Student: The target is ribosome hibernation promoting factor from Pseudomonadota: MQIPLQVTFRDIEHSDAVETRIREKAEKLQRYYDRIMGCRVVVEMPQRHKHQGKLHSVRIDLTVPGAELVANHTQHEDVYVAIRDAFDAMSRQLEDFARKQRGEVKTHTAPGGR

The starting nanobody is: QVQLQESGGGLVQAGGSLRLSCAASGNLSGLISMGWYRQAPGKEREFVASISAGGSTKYADSVKGRFTISRDNAKNTVYLQMNSLKPEDTAVYYCAVTLAGRGNKDVSITYWGQGTQVTVSS

Structure prediction before any mutation:
């Protein structure tokens, strides 16, 4: 089942190709955790009109039960590299979150019914 | 993982005061901030106040001067003192705790409480 995905382009022209790549990366996040409730991705170019060329910034907000995970990735001239790096960071964080959650789900007898 | 338990909500008349508490349990390594958000019926969740690990505070303009955030580090508890309450302050108030990702400042995780209802009657 596809996760809910919202992609926003800020200060940069919309691209169907970029959005498709983001959807592909977001769907692969389900490999790490099966309770993803939503994913929000913002692509922007905050340093427009500078000497340094065009840099893209990608932010991922991932909603899971009880928490939101954020990857606020550093800028890159190639938007596809920025996307890759942001999703790689999110994947590592999501894997860690899933491991910790599994460690907190234990069969546990509470002290008698107080 | 981090678990959050809010308390202190309730019904109060306009001009009154309430104090919200949020106790955080679990591993708080990498704490960036603790804070409060609120959501009124039919509206998006909005920022109310936060306090950083270093003690710096921030407030939404709509509550500045009326609300005070504070923290008890020994108890891992954040408080929101709400004075001069108005009907427009009516909302579910959510505690939020934000931690840095392990070894990476570009990644963070925000844990949310279940929320506590605050109702301010005219």
């Amino acid at each position: 089942m596809q996760i809910p995905l919202q992609v926003t382009f800020r200060d940069i022209e919309h691209s169907d190709a970029v959005e498709t790549r983001i959807r592909e990366k977001a769907e692969k996040l389900q490999r790490y955790y099966d309770r993803i409730m939503g994913c929000r991705v913002v692509v922007e170019m905050p340093q427009r009109h500078k000497h340094q060329g065009k840099l893209h910034s990608v932010r991922i907000d991932l909603t899971v039960p009880g928490a939101e995970l954020v990857a606020n990735h550093t800028q890159h001239e190639d938007v596809y590299v920025a996307i890759r790096d942001a999703f790689d960071a999110m994947s590592r964080q999501l894997e860690d979150f899933a491991r910790k959650q599994r460690g907190e789900v234990k069969t546990h007898t509470a002290p008698g019914g107080r | 993982q981090v678990q959050l338990q809010e308390s202190g909500g309730g019904l109060v008349q306009a001009g009154g005061s309430l104090r919200l508490s949020c106790a955080a349990s679990g591993n708080l390594s990498g704490l960036i901030s603790m804070g409060w958000y609120r959501q009124a019926p039919g509206k998006e969740r909005e920022f109310v106040a936060s306090i950083s690990a270093g003690g710096s505070t921030k407030y939404a303009d709509s509550v500045k001067g009326r609300f005070t955030i504070s923290r008890d580090n020994a108890k891992n508890t954040v408080y929101l003192q709400m004075n001069s309450l108005k009907p427009e302050d009516t909302a579910v108030y959510y505690c939020a705790v934000t931690l840095a990702g392990r070894g990476n400042k570009d990644v963070s995780i925000t844990y949310w409480g279940q929320g506590t209802q605050v109702t301010v009657s005219s």

Tutor: Every structure and binding effect here comes from computation rather than measurement.

Student: Numbering sequentially, round one changes binder lysine 105 to serine and aspartate 106 to asparagine, in CDR3. Lys105 has no steady partner, while Asp106 pairs backbones with target Asn72. What happens?

Tutor: Predicted affinity is essentially unchanged, so the starting design remains the incumbent. Asn106 keeps the hydrogen bond, which uses only main-chain atoms.

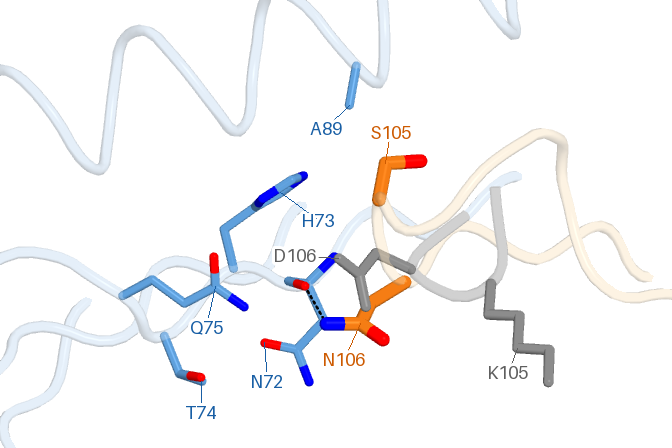
Ser105 and Asn106 near target Asn72 and Ala89, with old side chains gray, new ones orange and target residues blue. Dashes in these pictures mark polar contacts in a single prediction; the description keeps to bonds found in a majority of the models.

Student: Round two changes glycine 101 to leucine and aspartate 106 to asparagine. Gly101 grazes target Gln93, and Asp106 bonds to target Asn72.

Tutor: Predicted affinity is lower. Leu101 packs against Gln93 and the Asn72 bond survives, so the contacts don't explain the loss.

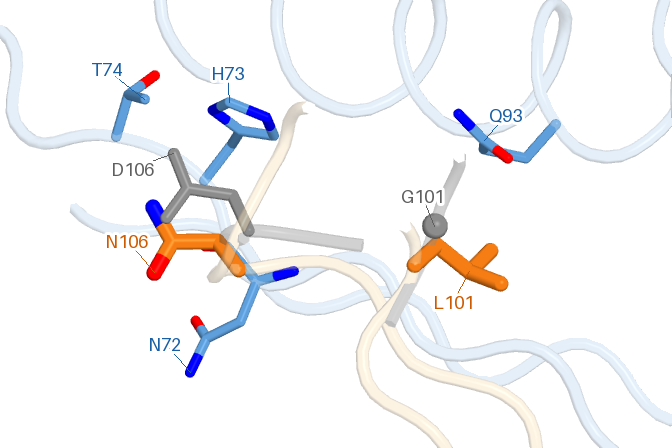
Leu101 and Asn106 with target Gln93 and Asn72.

Student: What about valine 107 to tyrosine and tyrosine 111 to histidine? Val107 rests on target Ala71 and Gln93, Tyr111 on target Ala67.

Tutor: That is a predicted loss. Tyr107 also reaches target Ala89, but His111 leaves Ala67 and only brushes target Gly66. The lost packing may outweigh the addition.

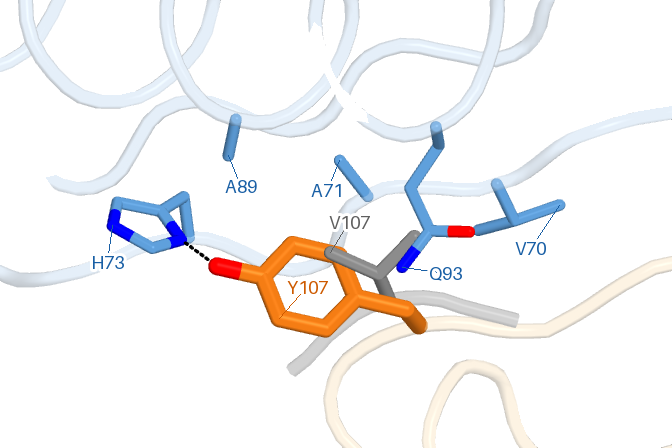
Tyr107 with target Ala71, Ala89 and Gln93.

Student: Round four changes serine 108 to alanine and threonine 110 to leucine. The originals pair backbones with Val70 and Glu68 in a target strand.

Tutor: Predicted affinity is far lower, with no reliable bound arrangement. Both replacements favor helices, which might undermine strand pairing.

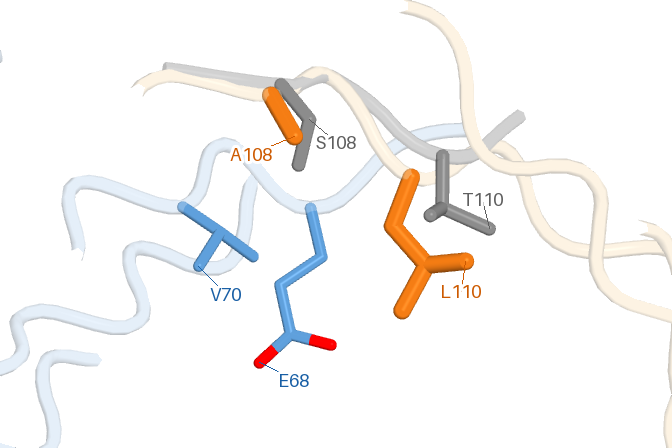
Ala108 and Leu110 with target Val70 and Glu68.

Student: And isoleucine 109 to tyrosine with tyrosine 111 to aspartate? Ile109 sits against target Ala67, Leu69 and Phe97, sharing Ala67 with Tyr111.

Tutor: The pair is predicted to impair binding severely, and the binder cannot be placed confidently. Extra bulk or a charge may suit this hydrophobic patch poorly.

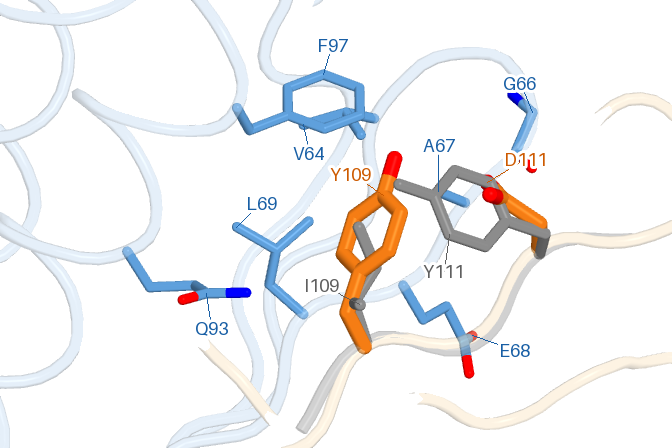
Tyr109 and Asp111 laid onto the incumbent's pose, near target Ala67, Leu69 and Phe97.

Student: Round six changes threonine 110 to proline and tyrosine 111 to arginine. Their target partners are Glu68's backbone and Ala67, respectively.

Tutor: A large predicted loss follows, and the pose is uncertain. Proline lacks the amide hydrogen used in strand pairing, a plausible cause, though arginine could contribute.

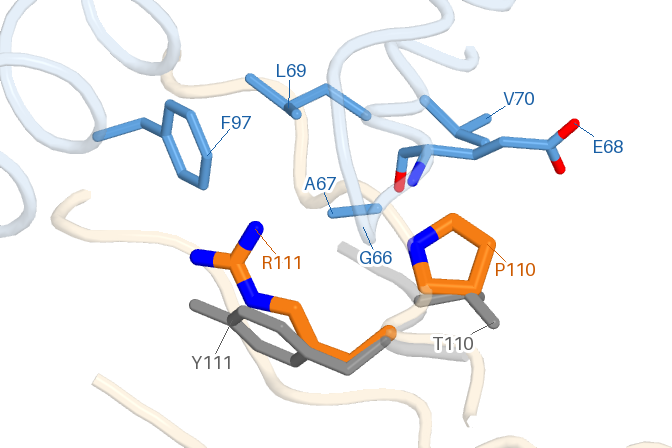
Pro110 and Arg111 laid onto the incumbent's pose, near target Ala67 and Glu68.

Student: How about isoleucine 109 to histidine and threonine 110 to histidine? Ile109 covers the hydrophobic patch, and Thr110 pairs with target Glu68.

Tutor: Predicted affinity is much lower, without a dependable pose. Polar rings probably substitute poorly for beta-branched residues, which favor an extended backbone.

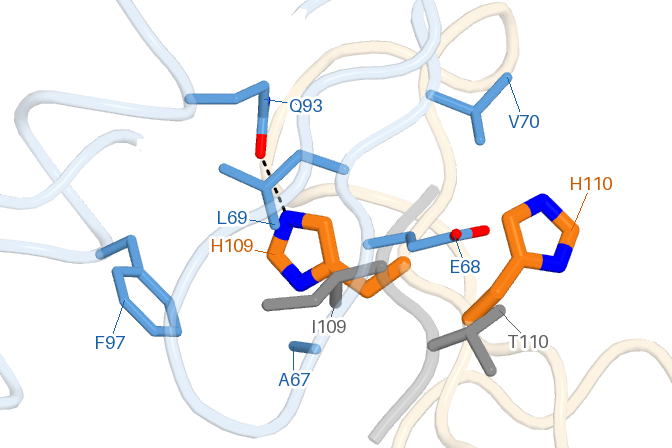
His109 and His110 with target Glu68, Leu69 and Phe97.

Student: Round eight changes asparagine 104 to glycine and serine 108 to threonine. Asn104 skims target Arg92, and Ser108 pairs with target Val70.

Tutor: Predicted affinity is higher, and this becomes the incumbent. Both contacts stay the same. Threonine may steady the strand, or glycine may ease a turn, but their effects aren't separated.

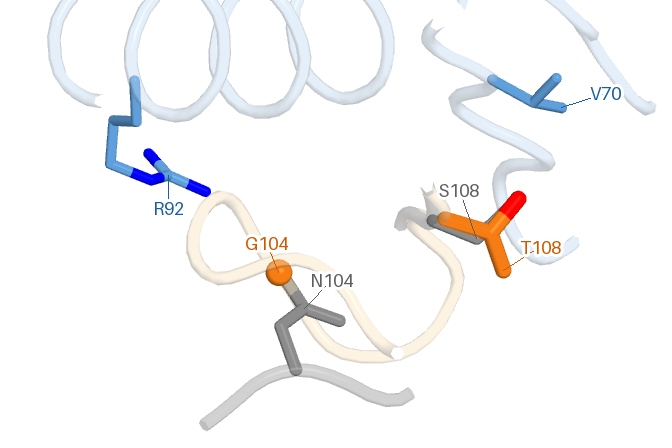
Gly104 and Thr108 with target Arg92 and Val70.

Student: Next come glycine 103 to isoleucine and valine 107 to aspartate. Gly103's backbone bonds to target Arg92 and Gln93, while Val107 contacts target Ala71 and Gln93.

Tutor: They are predicted to impair binding. Ile103 packs along the target helix, and Asp107 hydrogen-bonds to target Asn72 and Gln93. However, binder Asp106 and Arg102 lose their backbone bonds to those residues, suggesting a poor trade.

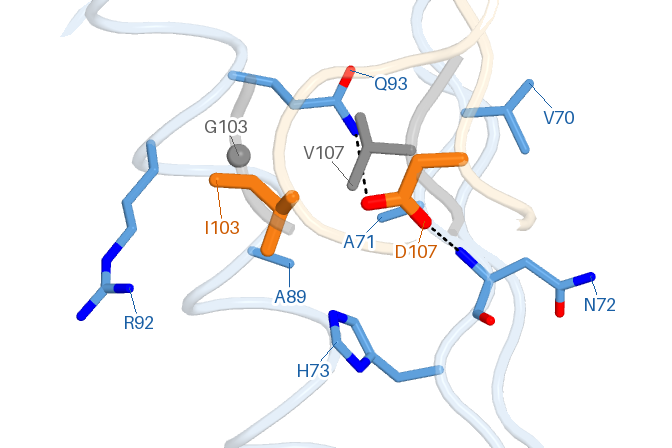
Ile103 and Asp107 with target Asn72, Arg92 and Gln93.

Student: Round ten changes glycine 101 to valine and aspartate 106 to asparagine. Gly101 still grazes target Gln93, and Asp106 pairs with target Asn72.

Tutor: The predicted loss is large. Val101 meets Gln93 and Asn106 keeps the pairing, but binder Arg102 loses its Gln93 bond, while Ile109 shifts toward target Ala67 and Phe97. Valine's branching may distort the loop.

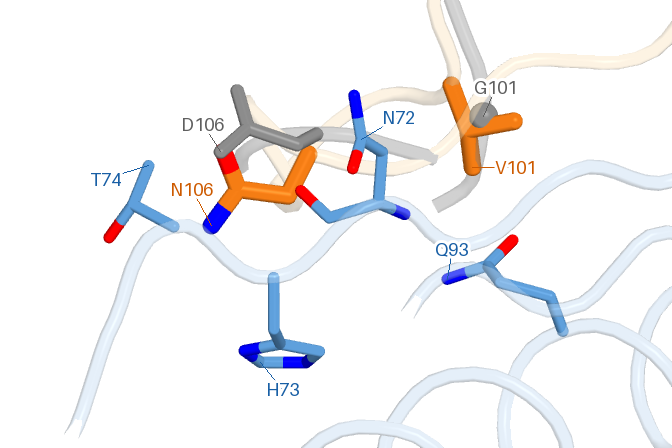
Val101 and Asn106 with target Gln93 and Asn72.

Student: What of alanine 100 to arginine and glycine 101 to leucine? Ala100 has no lasting contact, and Gly101 hardly reaches target Gln93.

Tutor: A predicted gain makes this the incumbent. Leu101 rests on Gln93, Val107 adds target Ala89, and Ile109 trades Gln93 for target Ala67 and Phe97. Arg100 finds no steady partner. Leucine also featured in round two's loss, so its value may depend on its neighbors.

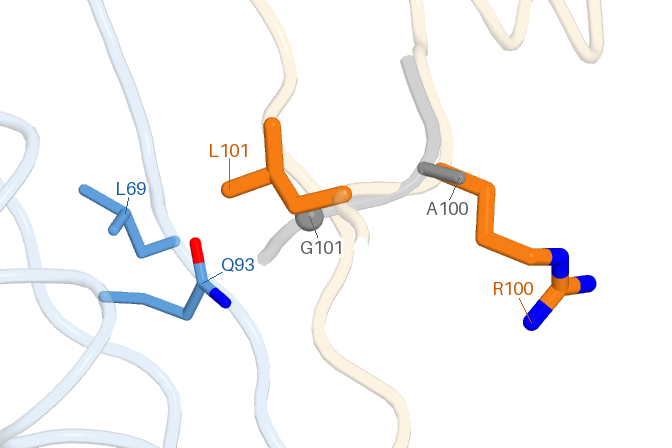
Arg100 and Leu101 with target Leu69 and Gln93.

Student: Round twelve changes aspartate 106 to asparagine and tyrosine 111 to serine. Asp106 now only brushes target Val70, Ala71 and Asn72, while Tyr111 lies on target Ala67.

Tutor: Predicted affinity is lower. Asn106 pairs with Asn72, but Ser111 scarcely reaches Ala67. As with histidine, losing tyrosine's packing is a likely cost.

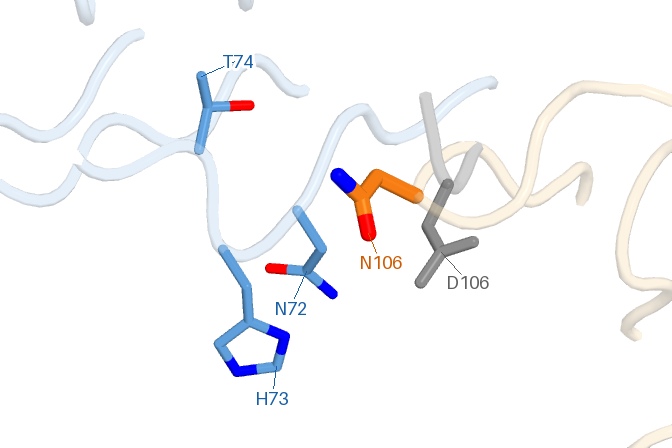
Asn106 with target Asn72 and His73.

Student: And arginine 102 to proline with lysine 105 to serine? Arg102's backbone bonds to target Gln93, and Lys105 now leans on target Ala89.

Tutor: This is predicted to improve binding and becomes the incumbent. Pro102 keeps the backbone bond, while Ser105 swaps Ala89 packing for a hydrogen bond to Gln93. Ser105 made no such bond in round one, so the altered, perhaps stiffer loop may position it.

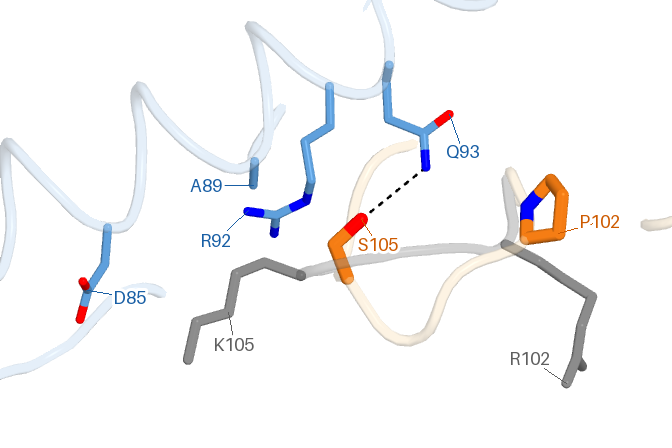
Pro102 and Ser105 with target Ala89 and Gln93.

Student: Round fourteen changes threonine 108 to lysine and isoleucine 109 to tryptophan. Thr108 pairs with target Val70, and Ile109 covers target Ala67, Leu69 and Phe97.

Tutor: Predicted affinity is far lower, and no trustworthy pose emerges. Tryptophan may be too large, and both edits remove beta-branching from the strand.

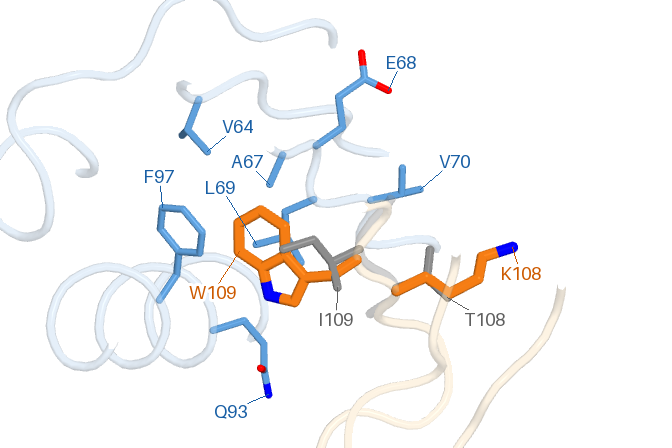
Lys108 and Trp109 with target Leu69, Val70 and Phe97.

Student: What about leucine 101 to glutamine and proline 102 to threonine? Both originals engage target Gln93, through packing and a backbone bond respectively.

Tutor: That brings a large predicted loss. Gln101 still packs there, but Thr102 has no stable contact, perhaps because the loop shifts.

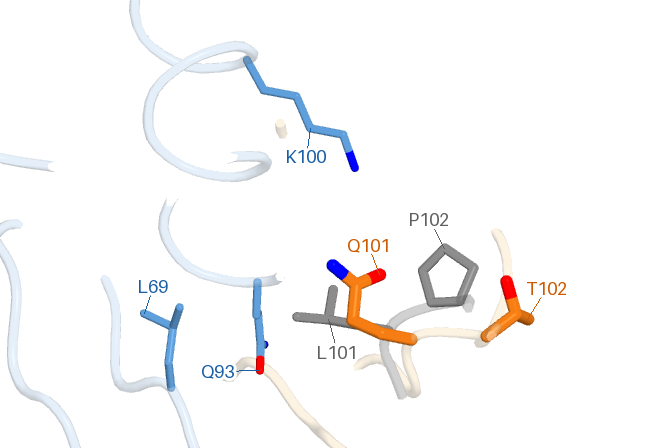
Gln101 and Thr102 with target Leu69 and Gln93.

Student: Round sixteen changes leucine 101 to glycine and valine 107 to isoleucine. Both originals touch target Gln93, and Val107 also meets target Ala71 and Ala89.

Tutor: The edits are predicted to impair binding greatly. Ile107 adds target Met90, but Gly101 only skims Gln93, Pro102 loses its bond, and Ile109 leaves target Ala67 and Phe97. This version of the loop may need leucine's support, or isoleucine may crowd it.

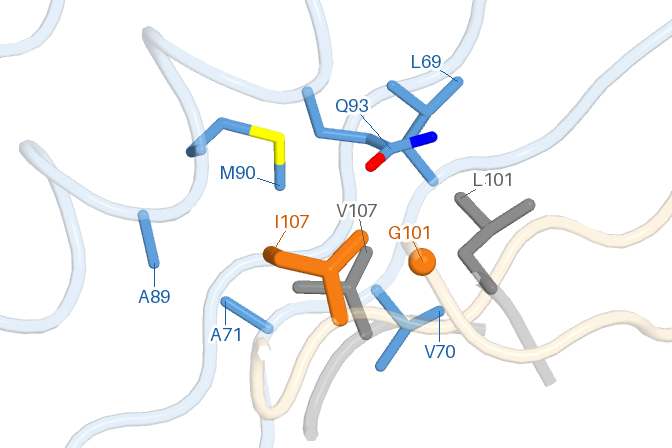
Gly101 and Ile107 with target Ala89, Met90 and Gln93.

Student: Then aspartate 106 to asparagine and isoleucine 109 to threonine? Asp106 now bonds to target Asn72 and His73, while Ile109 occupies the hydrophobic patch.

Tutor: Predicted affinity is much lower, with the binder's placement unresolved. Smaller, polar threonine probably covers the patch poorly, though asparagine might also weaken the His73 bond.

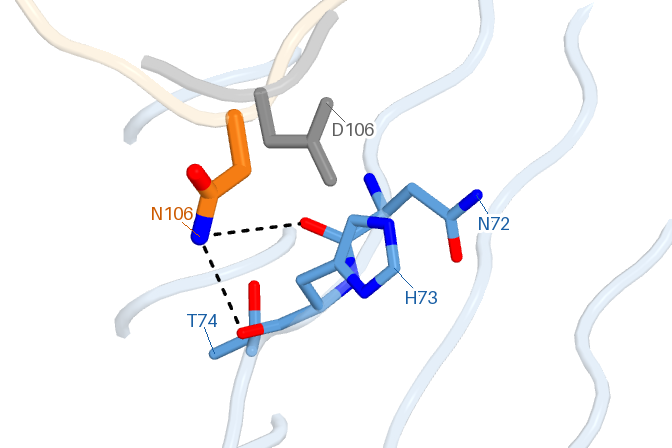
Asn106 beside target Asn72, His73 and Thr74.

Student: Round eighteen changes leucine 101 to methionine and threonine 110 to serine. Their target partners are Gln93 and Glu68's backbone.

Tutor: It is a large predicted loss. Both contacts persist and so offer no explanation. Greater flexibility is one possibility.

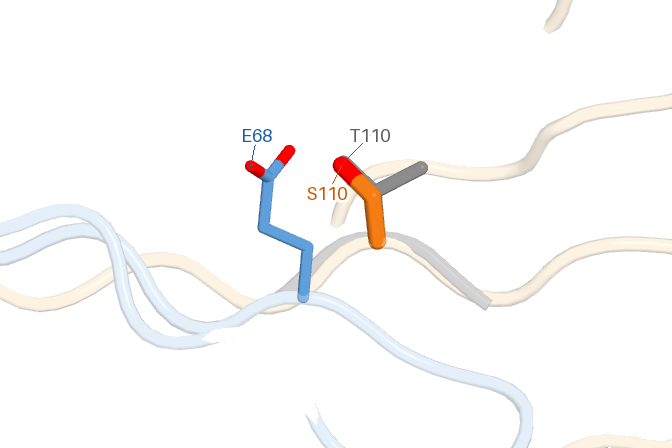
Ser110 with target Glu68.

Student: Which design is best overall?

Tutor: Round thirteen's, with predicted affinity far higher than at the start and a confidently modelled interface. It carries Arg100, Leu101, Pro102, Gly104, Ser105 and Thr108: QVQLQESGGGLVQAGGSLRLSCAASGNLSGLISMGWYRQAPGKEREFVASISAGGSTKYADSVKGRFTISRDNAKNTVYLQMNSLKPEDTAVYYCAVTLRLPGGSDVTITYWGQGTQVTVSS

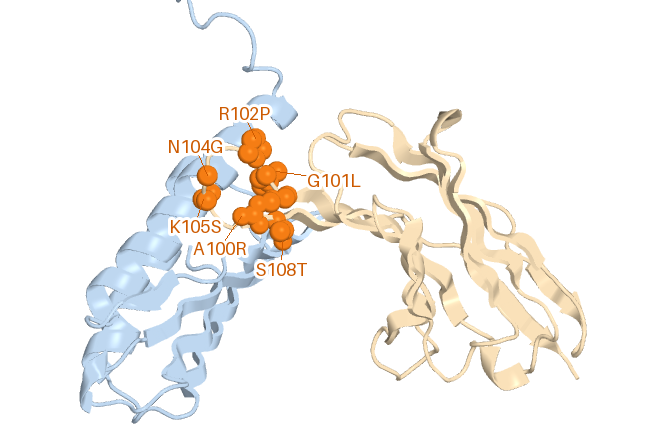
The final complex, with the target pale blue, the binder pale orange and changed side chains as orange spheres.

Student: So what does this target want from a binder?

Tutor: The predictions favor an extended strand, with binder Asp106, Thr108, Thr110 and Trp112 pairing backbones with target Asn72, Val70, Glu68 and Gly66. Between them, compact hydrophobic Val107 and Ile109 pack against the target's strand and helix, and aromatic Tyr111 covers target Ala67. Binder Gln1, never edited, contacts target Phe97 and Lys100.

Around target Gln93, they favor leucine at binder position 101 for packing, proline at 102 with its backbone bond intact, and small, polar serine at 105.

They disfavor bulky or polar replacements at 109, replacing Val107, Thr110 or Tyr111, and adding contacts at the expense of backbone bonds. Because edits came in pairs, each single-residue preference remains an inference.